Researcher: The target is L-rhamnose mutarotase from Victivallis: MRNAFLLKLRPGCAEEYRRRHAAIWPDMLRALRNAGVADYTIWLDSRSGTLFAQRIVAAPERLDALRRDPVFQRWQESMAELLEPDPDGCGPSTVPLEELFHLD

The starting binder is a nanobody, numbered sequentially along its chain: EVQLVESGGGLVQPGGSLRLSCAASGVTLRNYYAGWFRQAPGKGREFVATHDSSSSSGRTNYADSVKGRFTISRDNAGNSVYLQMNSLRAEDTAVYYCLFVNLASLWPGSSGSYWGQGTQVTVSS

Modeller: Every structure and outcome here is a computed prediction, not a laboratory measurement.

Researcher: The binder's Ser56, in CDR2, packs on target Glu98 and hydrogen-bonds to the backbone of Glu99 and Leu100. True or false: Ser56Ile would outperform the starting design.

Modeller: False, they are predicted to tie. Isoleucine loses the hydrogen bonds and packs on target Leu100, perhaps an even trade. The starting design remains the current lead.

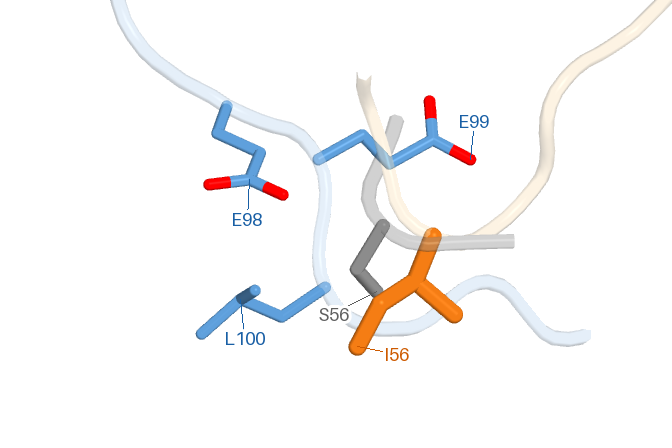
Ser56Ile beside target Glu98, Glu99 and Leu100, with the old side chain gray, the new one orange and target residues blue. In every panel, a dashed line is a polar contact in that particular model; a bond that most other predictions lack is treated as absent in the text.

Researcher: Tyr33, in CDR1, packs on target Met1 and Asn3 and hydrogen-bonds to Arg2's backbone. Ser54, in CDR2, pairs backbones with target Glu99. What consequence do Tyr33Arg and Ser54Asn have together?

Modeller: Predicted binding becomes weaker, and no reliable pose emerges. Arginine may be unwelcome near target Arg2, but either change could be responsible.

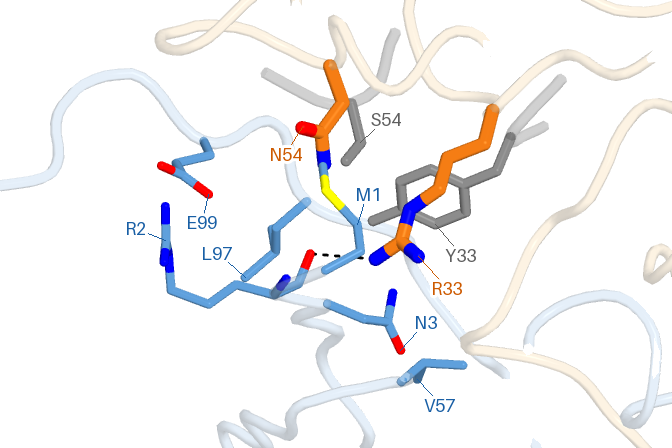
Tyr33Arg and Ser54Asn with target Met1, Arg2, Asn3 and Glu99.

Researcher: In CDR3, Gly109 has no consistent contact, while Ser113 packs on and hydrogen-bonds to target Asp64. Do Gly109Asp and Ser113Pro hurt binding?

Modeller: Yes, they are predicted to hurt, and the binder's placement is uncertain. Proline cannot donate a hydrogen bond, and both changes restrict the backbone, possibly distorting the loop.

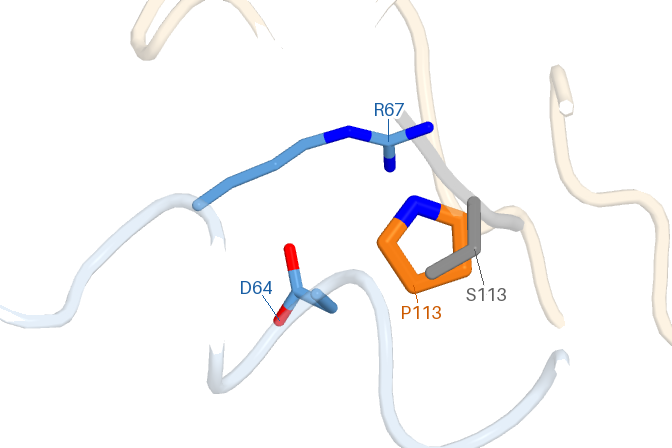
Ser113Pro with target Asp64 and Arg67.

Researcher: CDR2's Arg59 forms a salt bridge with target Glu99, near the like-charged Arg2. In CDR3, Leu103 packs on target Met1, Asn3, Val57 and Leu63, and Ala104 on Phe5 and Pro96. Would Arg59Asn, Leu103Ser and Ala104Ile mature affinity?

Modeller: No, predicted affinity stays flat, so the current lead stands. The salt bridge and leucine packing go, but Ser103 hydrogen-bonds to target Asn3 and keeps its backbone bond to Arg55. Ile104 adds packing on Asn3 and its own backbone bond to Arg55. Gains and losses may cancel.

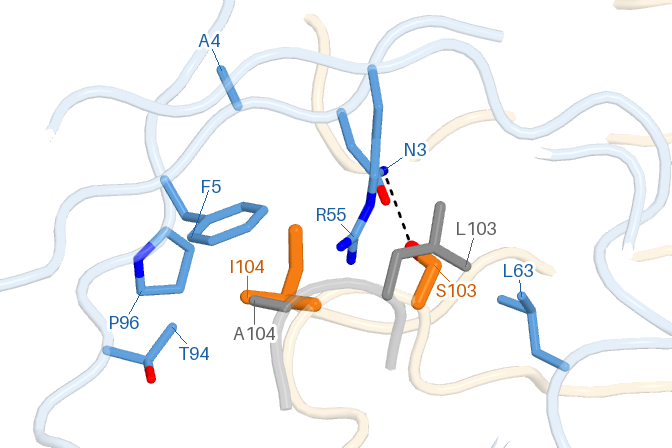
Leu103Ser and Ala104Ile with target Asn3, Phe5, Arg55, Leu63 and Pro96.

Researcher: Leu106, in CDR3, packs on target Leu63 and Phe72. Does Leu106Asn reduce binding?

Modeller: No, predicted binding holds, and the current lead stays. Asparagine hydrogen-bonds to target Arg55 and, through its backbone, to Gln76. These polar contacts seem to make up for the lost hydrophobic packing.

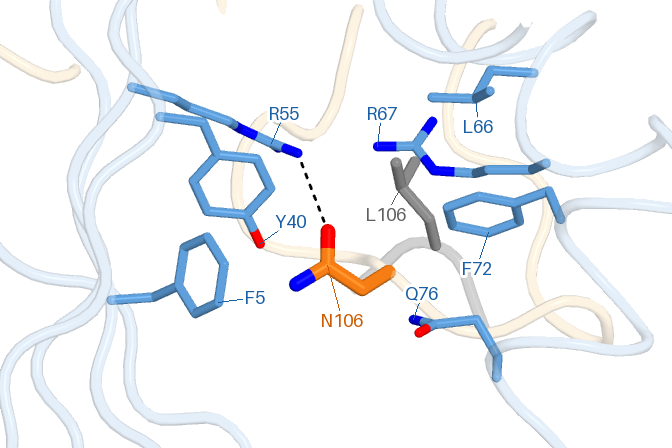
Leu106Asn with target Arg55, Arg67, Phe72 and Gln76.

Researcher: Take the same leucine, against target Leu63 and Phe72. True or false: Leu106Asp would outperform the current lead.

Modeller: True, it is predicted to, and it becomes the current lead. Aspartate forms salt bridges with target Arg55 and Arg67 and packs on Arg67 and Phe72. The binder's Asn102 and Leu103 also gain backbone bonds to target Arg67 and Asn3, respectively. Since the similarly sized asparagine only ties, the negative charge is the likely advantage.

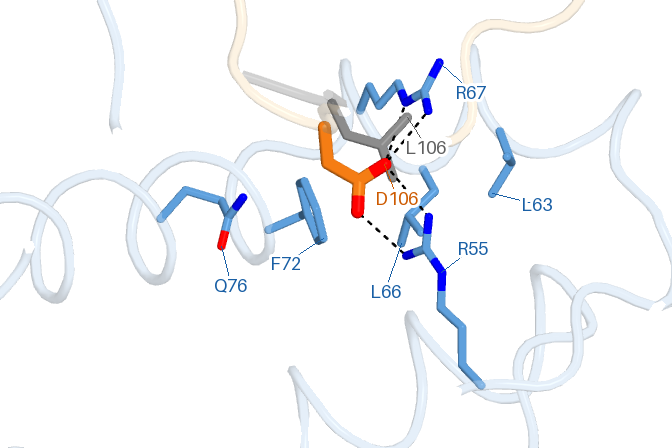
Leu106Asp with target Arg55, Leu63, Arg67 and Phe72.

Researcher: Tyr33 now packs on target Met1 and Pro60. In CDR3, Ser105's backbone bonds to target Arg67, and Ser110 has no lasting contact. What follows from Tyr33Leu, Ser105Asn and Ser110Phe?

Modeller: Predicted binding becomes stronger, and all three join the current lead. Leu33 and Asn105 keep the old contacts, while Phe110 only grazes target Arg67. The binder's Ala104 gains packing on target Phe5, and Asp106 loses its packing on Arg67. These shifts don't explain the gain or single out a change.

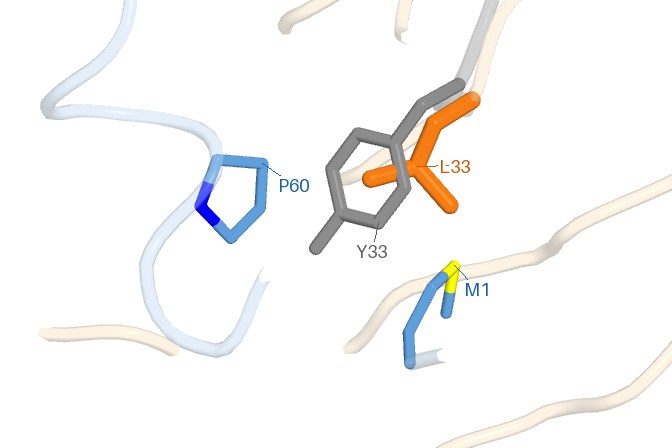
Tyr33Leu with target Met1 and Pro60.

Researcher: In this current lead, Ser56 pairs backbones with target Glu99 and packs on Leu100. Does Ser56Ile hurt here?

Modeller: No, predicted binding is essentially unchanged, and serine stays. Isoleucine merely brushes target Glu98, and the binder's Asp106 loses its bridge to Arg67. The contacts don't explain the tie, but position 56 again looks tolerant.

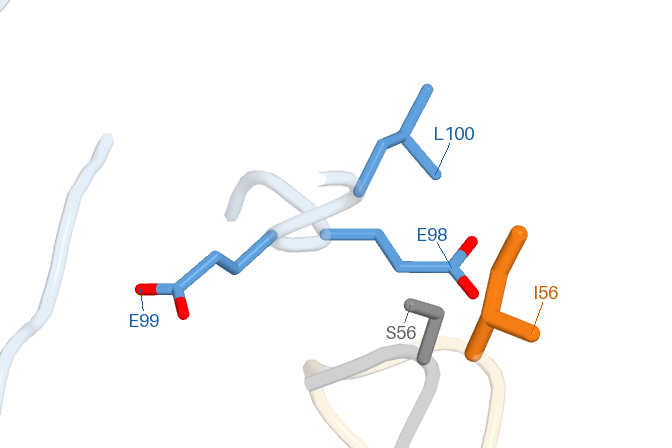
Ser56Ile with target Glu98, Glu99 and Leu100.

Researcher: Val101, in CDR3, packs on target Leu63. Would Val101Gly count as affinity-maturing?

Modeller: No, it sharply erodes predicted affinity and leaves no dependable pose. Glycine removes the hydrophobic side chain and may also loosen the loop.

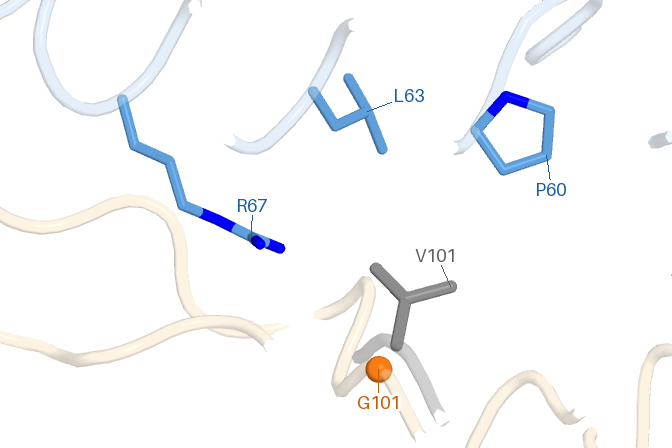
Val101Gly with target Pro60, Leu63 and Arg67.

Researcher: The binder's Leu99, at the base of CDR3, packs on target Glu61. Does Leu99Lys reduce binding?

Modeller: Yes, predicted binding falls steeply, with no convincing pose. A nearby acid evidently does not guarantee a useful salt bridge. Leucine may support the loop's base in a way that a charged side chain cannot.

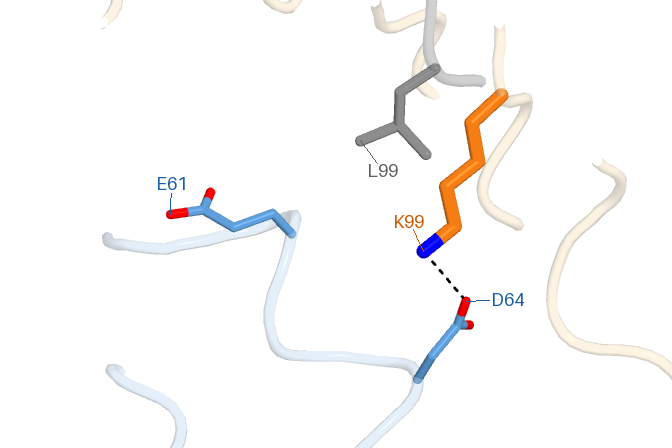
Leu99Lys with target Glu61 and Asp64.

Researcher: Leu33 packs on target Met1 and Pro60, Asp106 bridges Arg55 and Arg67, and Phe110 skims Arg67. True or false: reverting them with Leu33Tyr, Asp106Leu and Phe110Ser would outperform the current lead.

Modeller: False, that design is predicted to underperform. Tyr33 keeps the same partners, Ser110 hydrogen-bonds to target Arg67, and Leu106 returns to Leu63 and Phe72. Losing the salt bridges plausibly contributes, though the changes are not separated.

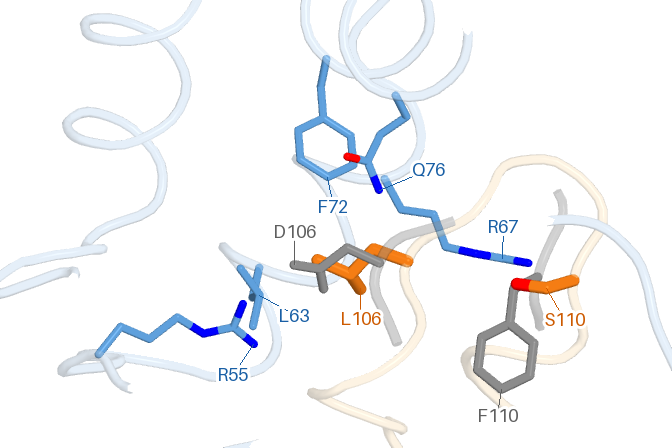
Asp106Leu and Phe110Ser with target Arg55, Leu63, Arg67 and Phe72.

Researcher: Asp106 lies against target Phe72 as well as bridging those arginines. What consequence does Asp106Gly have?

Modeller: Predicted binding becomes much weaker, and the pose is unresolved. Leucine offers packing here, asparagine hydrogen bonds and aspartate charge. Glycine has no side chain to supply any of these, and its flexibility may add to the cost.

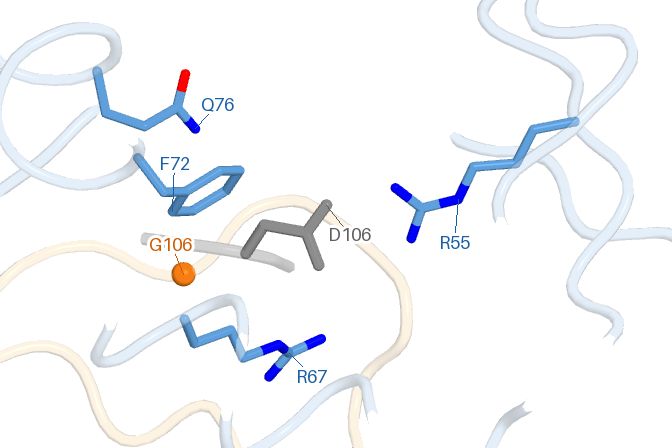
Asp106Gly with target Arg55, Arg67, Phe72 and Gln76.

Researcher: Ser54 pairs backbones with target Glu99, which the binder's Ser55 only grazes. CDR3's Gly112 hardly reaches target Arg67. Do Ser54Thr, Ser55Arg and Gly112Ser hurt?

Modeller: Yes, they hurt predicted binding. The binder's new Arg55 bridges to target Glu99 but sits near the positive Arg2, and Ser112 hydrogen-bonds to Arg67. Positions 54 and 56 both lose their backbone pairing with Glu99, which may outweigh the additions.

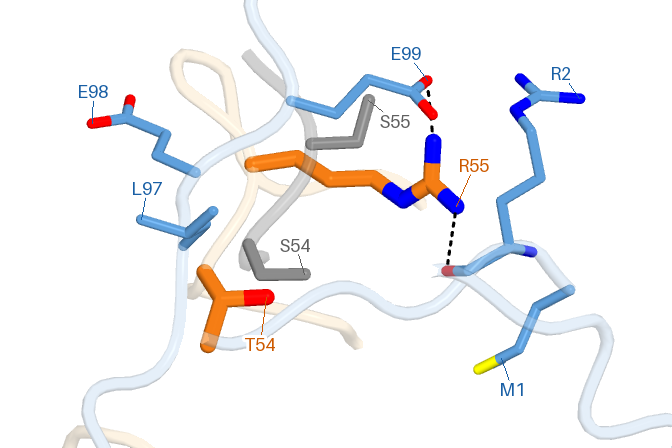
Ser54Thr and Ser55Arg with target Arg2, Leu97, Glu98 and Glu99.

Researcher: Val101 rests on target Leu63, and Asn105's backbone bonds to Arg67. Would Val101Ala with Asn105Asp mature affinity?

Modeller: No, predicted affinity erodes badly. Asp105 keeps the backbone bond, and the binder's Gly112 and Ser113 gain backbone bonds to target Asp64, but Ala101 holds no stable contact. That echoes the glycine result and suggests position 101 needs bulk, although Asp105 may share responsibility.

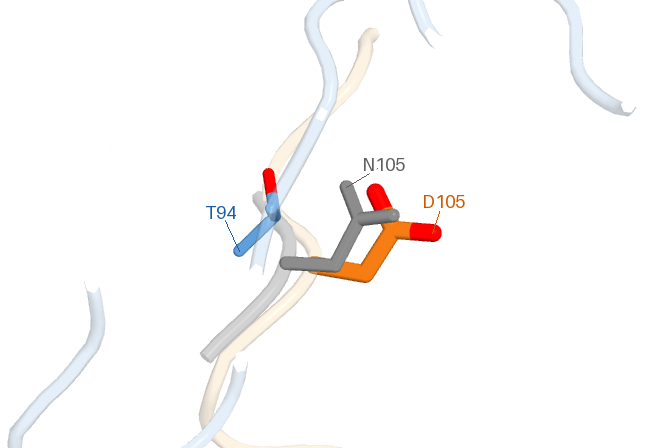
Asn105Asp with target Thr94.

Researcher: CDR3's Trp107 packs on target Gln76, Glu77, Ala80, Cys90, Gly91 and Pro92, while Ser54 has its backbone bond to Glu99. Do Ser54Leu and Trp107Leu reduce binding?

Modeller: Yes, greatly, in the predictions. Leu54 keeps the bond and adds packing on target Pro96. Leu107 retains the loop from Cys90 to Pro92 but loses the helix residues Gln76, Glu77 and Ala80. The likelier cause is that leucine cannot span both surfaces as tryptophan's broad ring does.

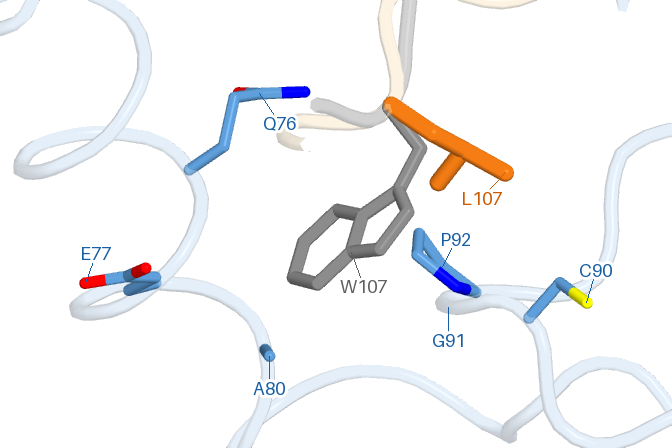
Trp107Leu with target Gln76, Glu77, Ala80, Cys90, Gly91 and Pro92.

Researcher: Next along CDR3, Pro108 packs on target Gln73 and Gln76. True or false: Pro108Leu would outperform the current lead.

Modeller: False, it is predicted to fall far short, without a trustworthy pose. Proline's rigid ring may shape the turn that presents Trp107, something leucine's greasiness cannot replace.

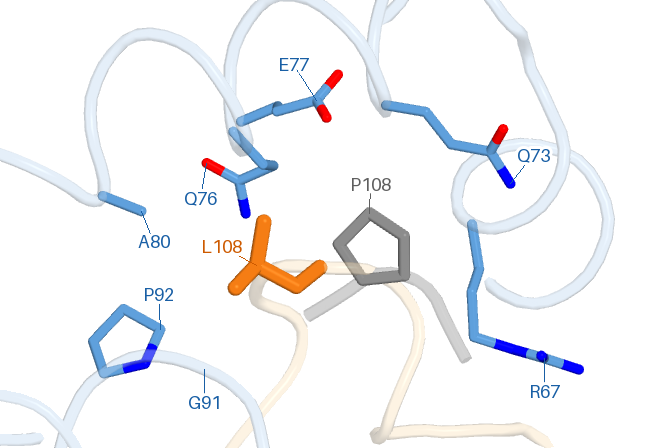
Pro108Leu with target Gln73, Gln76 and Glu77.

Researcher: Leu33 packs on target Met1 and Pro60, CDR2's Asp52 lightly touches Met1 and Arg2, and Asn105's backbone bonds to Arg67. What do Leu33Tyr, Asp52Tyr and Asn105Phe do?

Modeller: Predicted binding becomes far weaker, and the binder docks differently. Tyr33 moves to target Gln76, Gly91 and Pro92, Phe105 packs on Pro92, and Tyr52 makes only glancing contacts. Tyr33 fits the original pose in earlier designs, so the other rings, or the combination, may cause crowding.

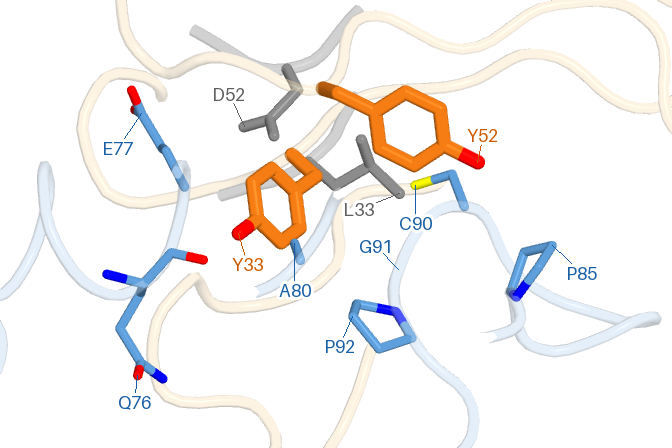
Leu33Tyr and Asp52Tyr with target Gln76, Glu77, Gly91 and Pro92, the old binder laid onto the new pose.

Researcher: Leu33 covers target Met1 and Pro60, Leu103 packs on Asn3 and Val57 with a backbone bond to Arg55, and Pro108 meets Gln73 and Gln76. Do Leu33Glu, Leu103Met and Pro108Gln hurt?

Modeller: Yes, predicted binding suffers heavily, and no pose is credible. Losing the proline could be enough, judging by Pro108Leu. Glutamate may also suit the nonpolar Met1 and Pro60 poorly.

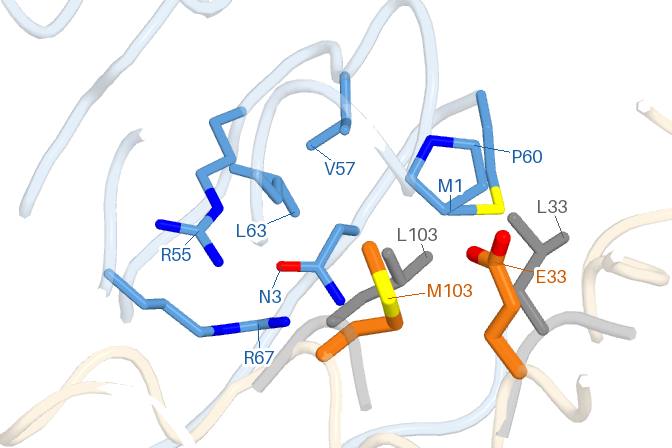
Leu103Met and Leu33Glu with target Met1, Asn3, Arg55, Val57 and Pro60.

Researcher: Ser55 is just within reach of target Glu99, and Val101 packs on Leu63. Would Ser55Lys with Val101Leu mature affinity?

Modeller: Yes, predicted affinity matures, and both enter the current lead. Lys55 hydrogen-bonds to target Arg2's backbone and packs on Glu99, while Leu101 packs on Pro60 and Asp64. The binder's framework Trp115 gains a hydrogen bond to Asp64, and Leu99 loses contact with Glu61. Longer side chains seem to reach more surface, but neither change can be credited alone.

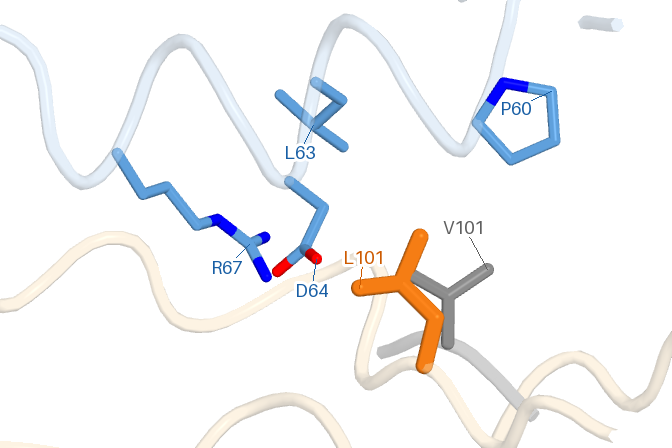
Val101Leu with target Pro60, Leu63, Asp64 and Arg67.

Researcher: Which design is best overall?

Modeller: That last one, carrying Tyr33Leu, Ser55Lys, Val101Leu, Ser105Asn, Leu106Asp and Ser110Phe. It is predicted to bind far better than the starting design, with a confidently modelled interface.

Its sequence is: EVQLVESGGGLVQPGGSLRLSCAASGVTLRNYLAGWFRQAPGKGREFVATHDSSKSSGRTNYADSVKGRFTISRDNAGNSVYLQMNSLRAEDTAVYYCLFLNLANDWPGFSGSYWGQGTQVTVSS

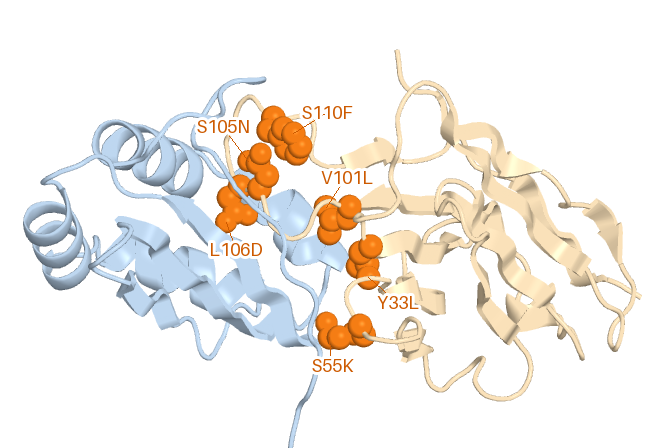
The whole final complex, with the target pale blue, the binder pale orange and side chains that differ from the start as orange spheres.

Researcher: What does this target want from a binder?

Modeller: The predictions favor an interface carried by CDR3. The clearest preference is aspartate at 106, between target Arg55 and Arg67. They also favor a sizeable aliphatic residue at 101 against the helix around target Leu63, tryptophan at 107 spanning helix and loop, and proline at 108. Backbone bonds from binder residues 102, 103 and 105 hold target Arg67, Asn3 and Arg55.

Outside CDR3, the favored design has leucine at 33 over target Met1 and Pro60, with Ser54, Lys55 and Arg59 gathered at target Glu99. Those preferences are less certain, because these positions only change alongside others.

The predictions argue against glycine at 101 or 106, lysine at 99 and leucine at 108. More tentatively, they discourage charge at 33, shrinking Trp107, proline at 113 and disrupting CDR2's backbone pairing, even in exchange for a new salt bridge.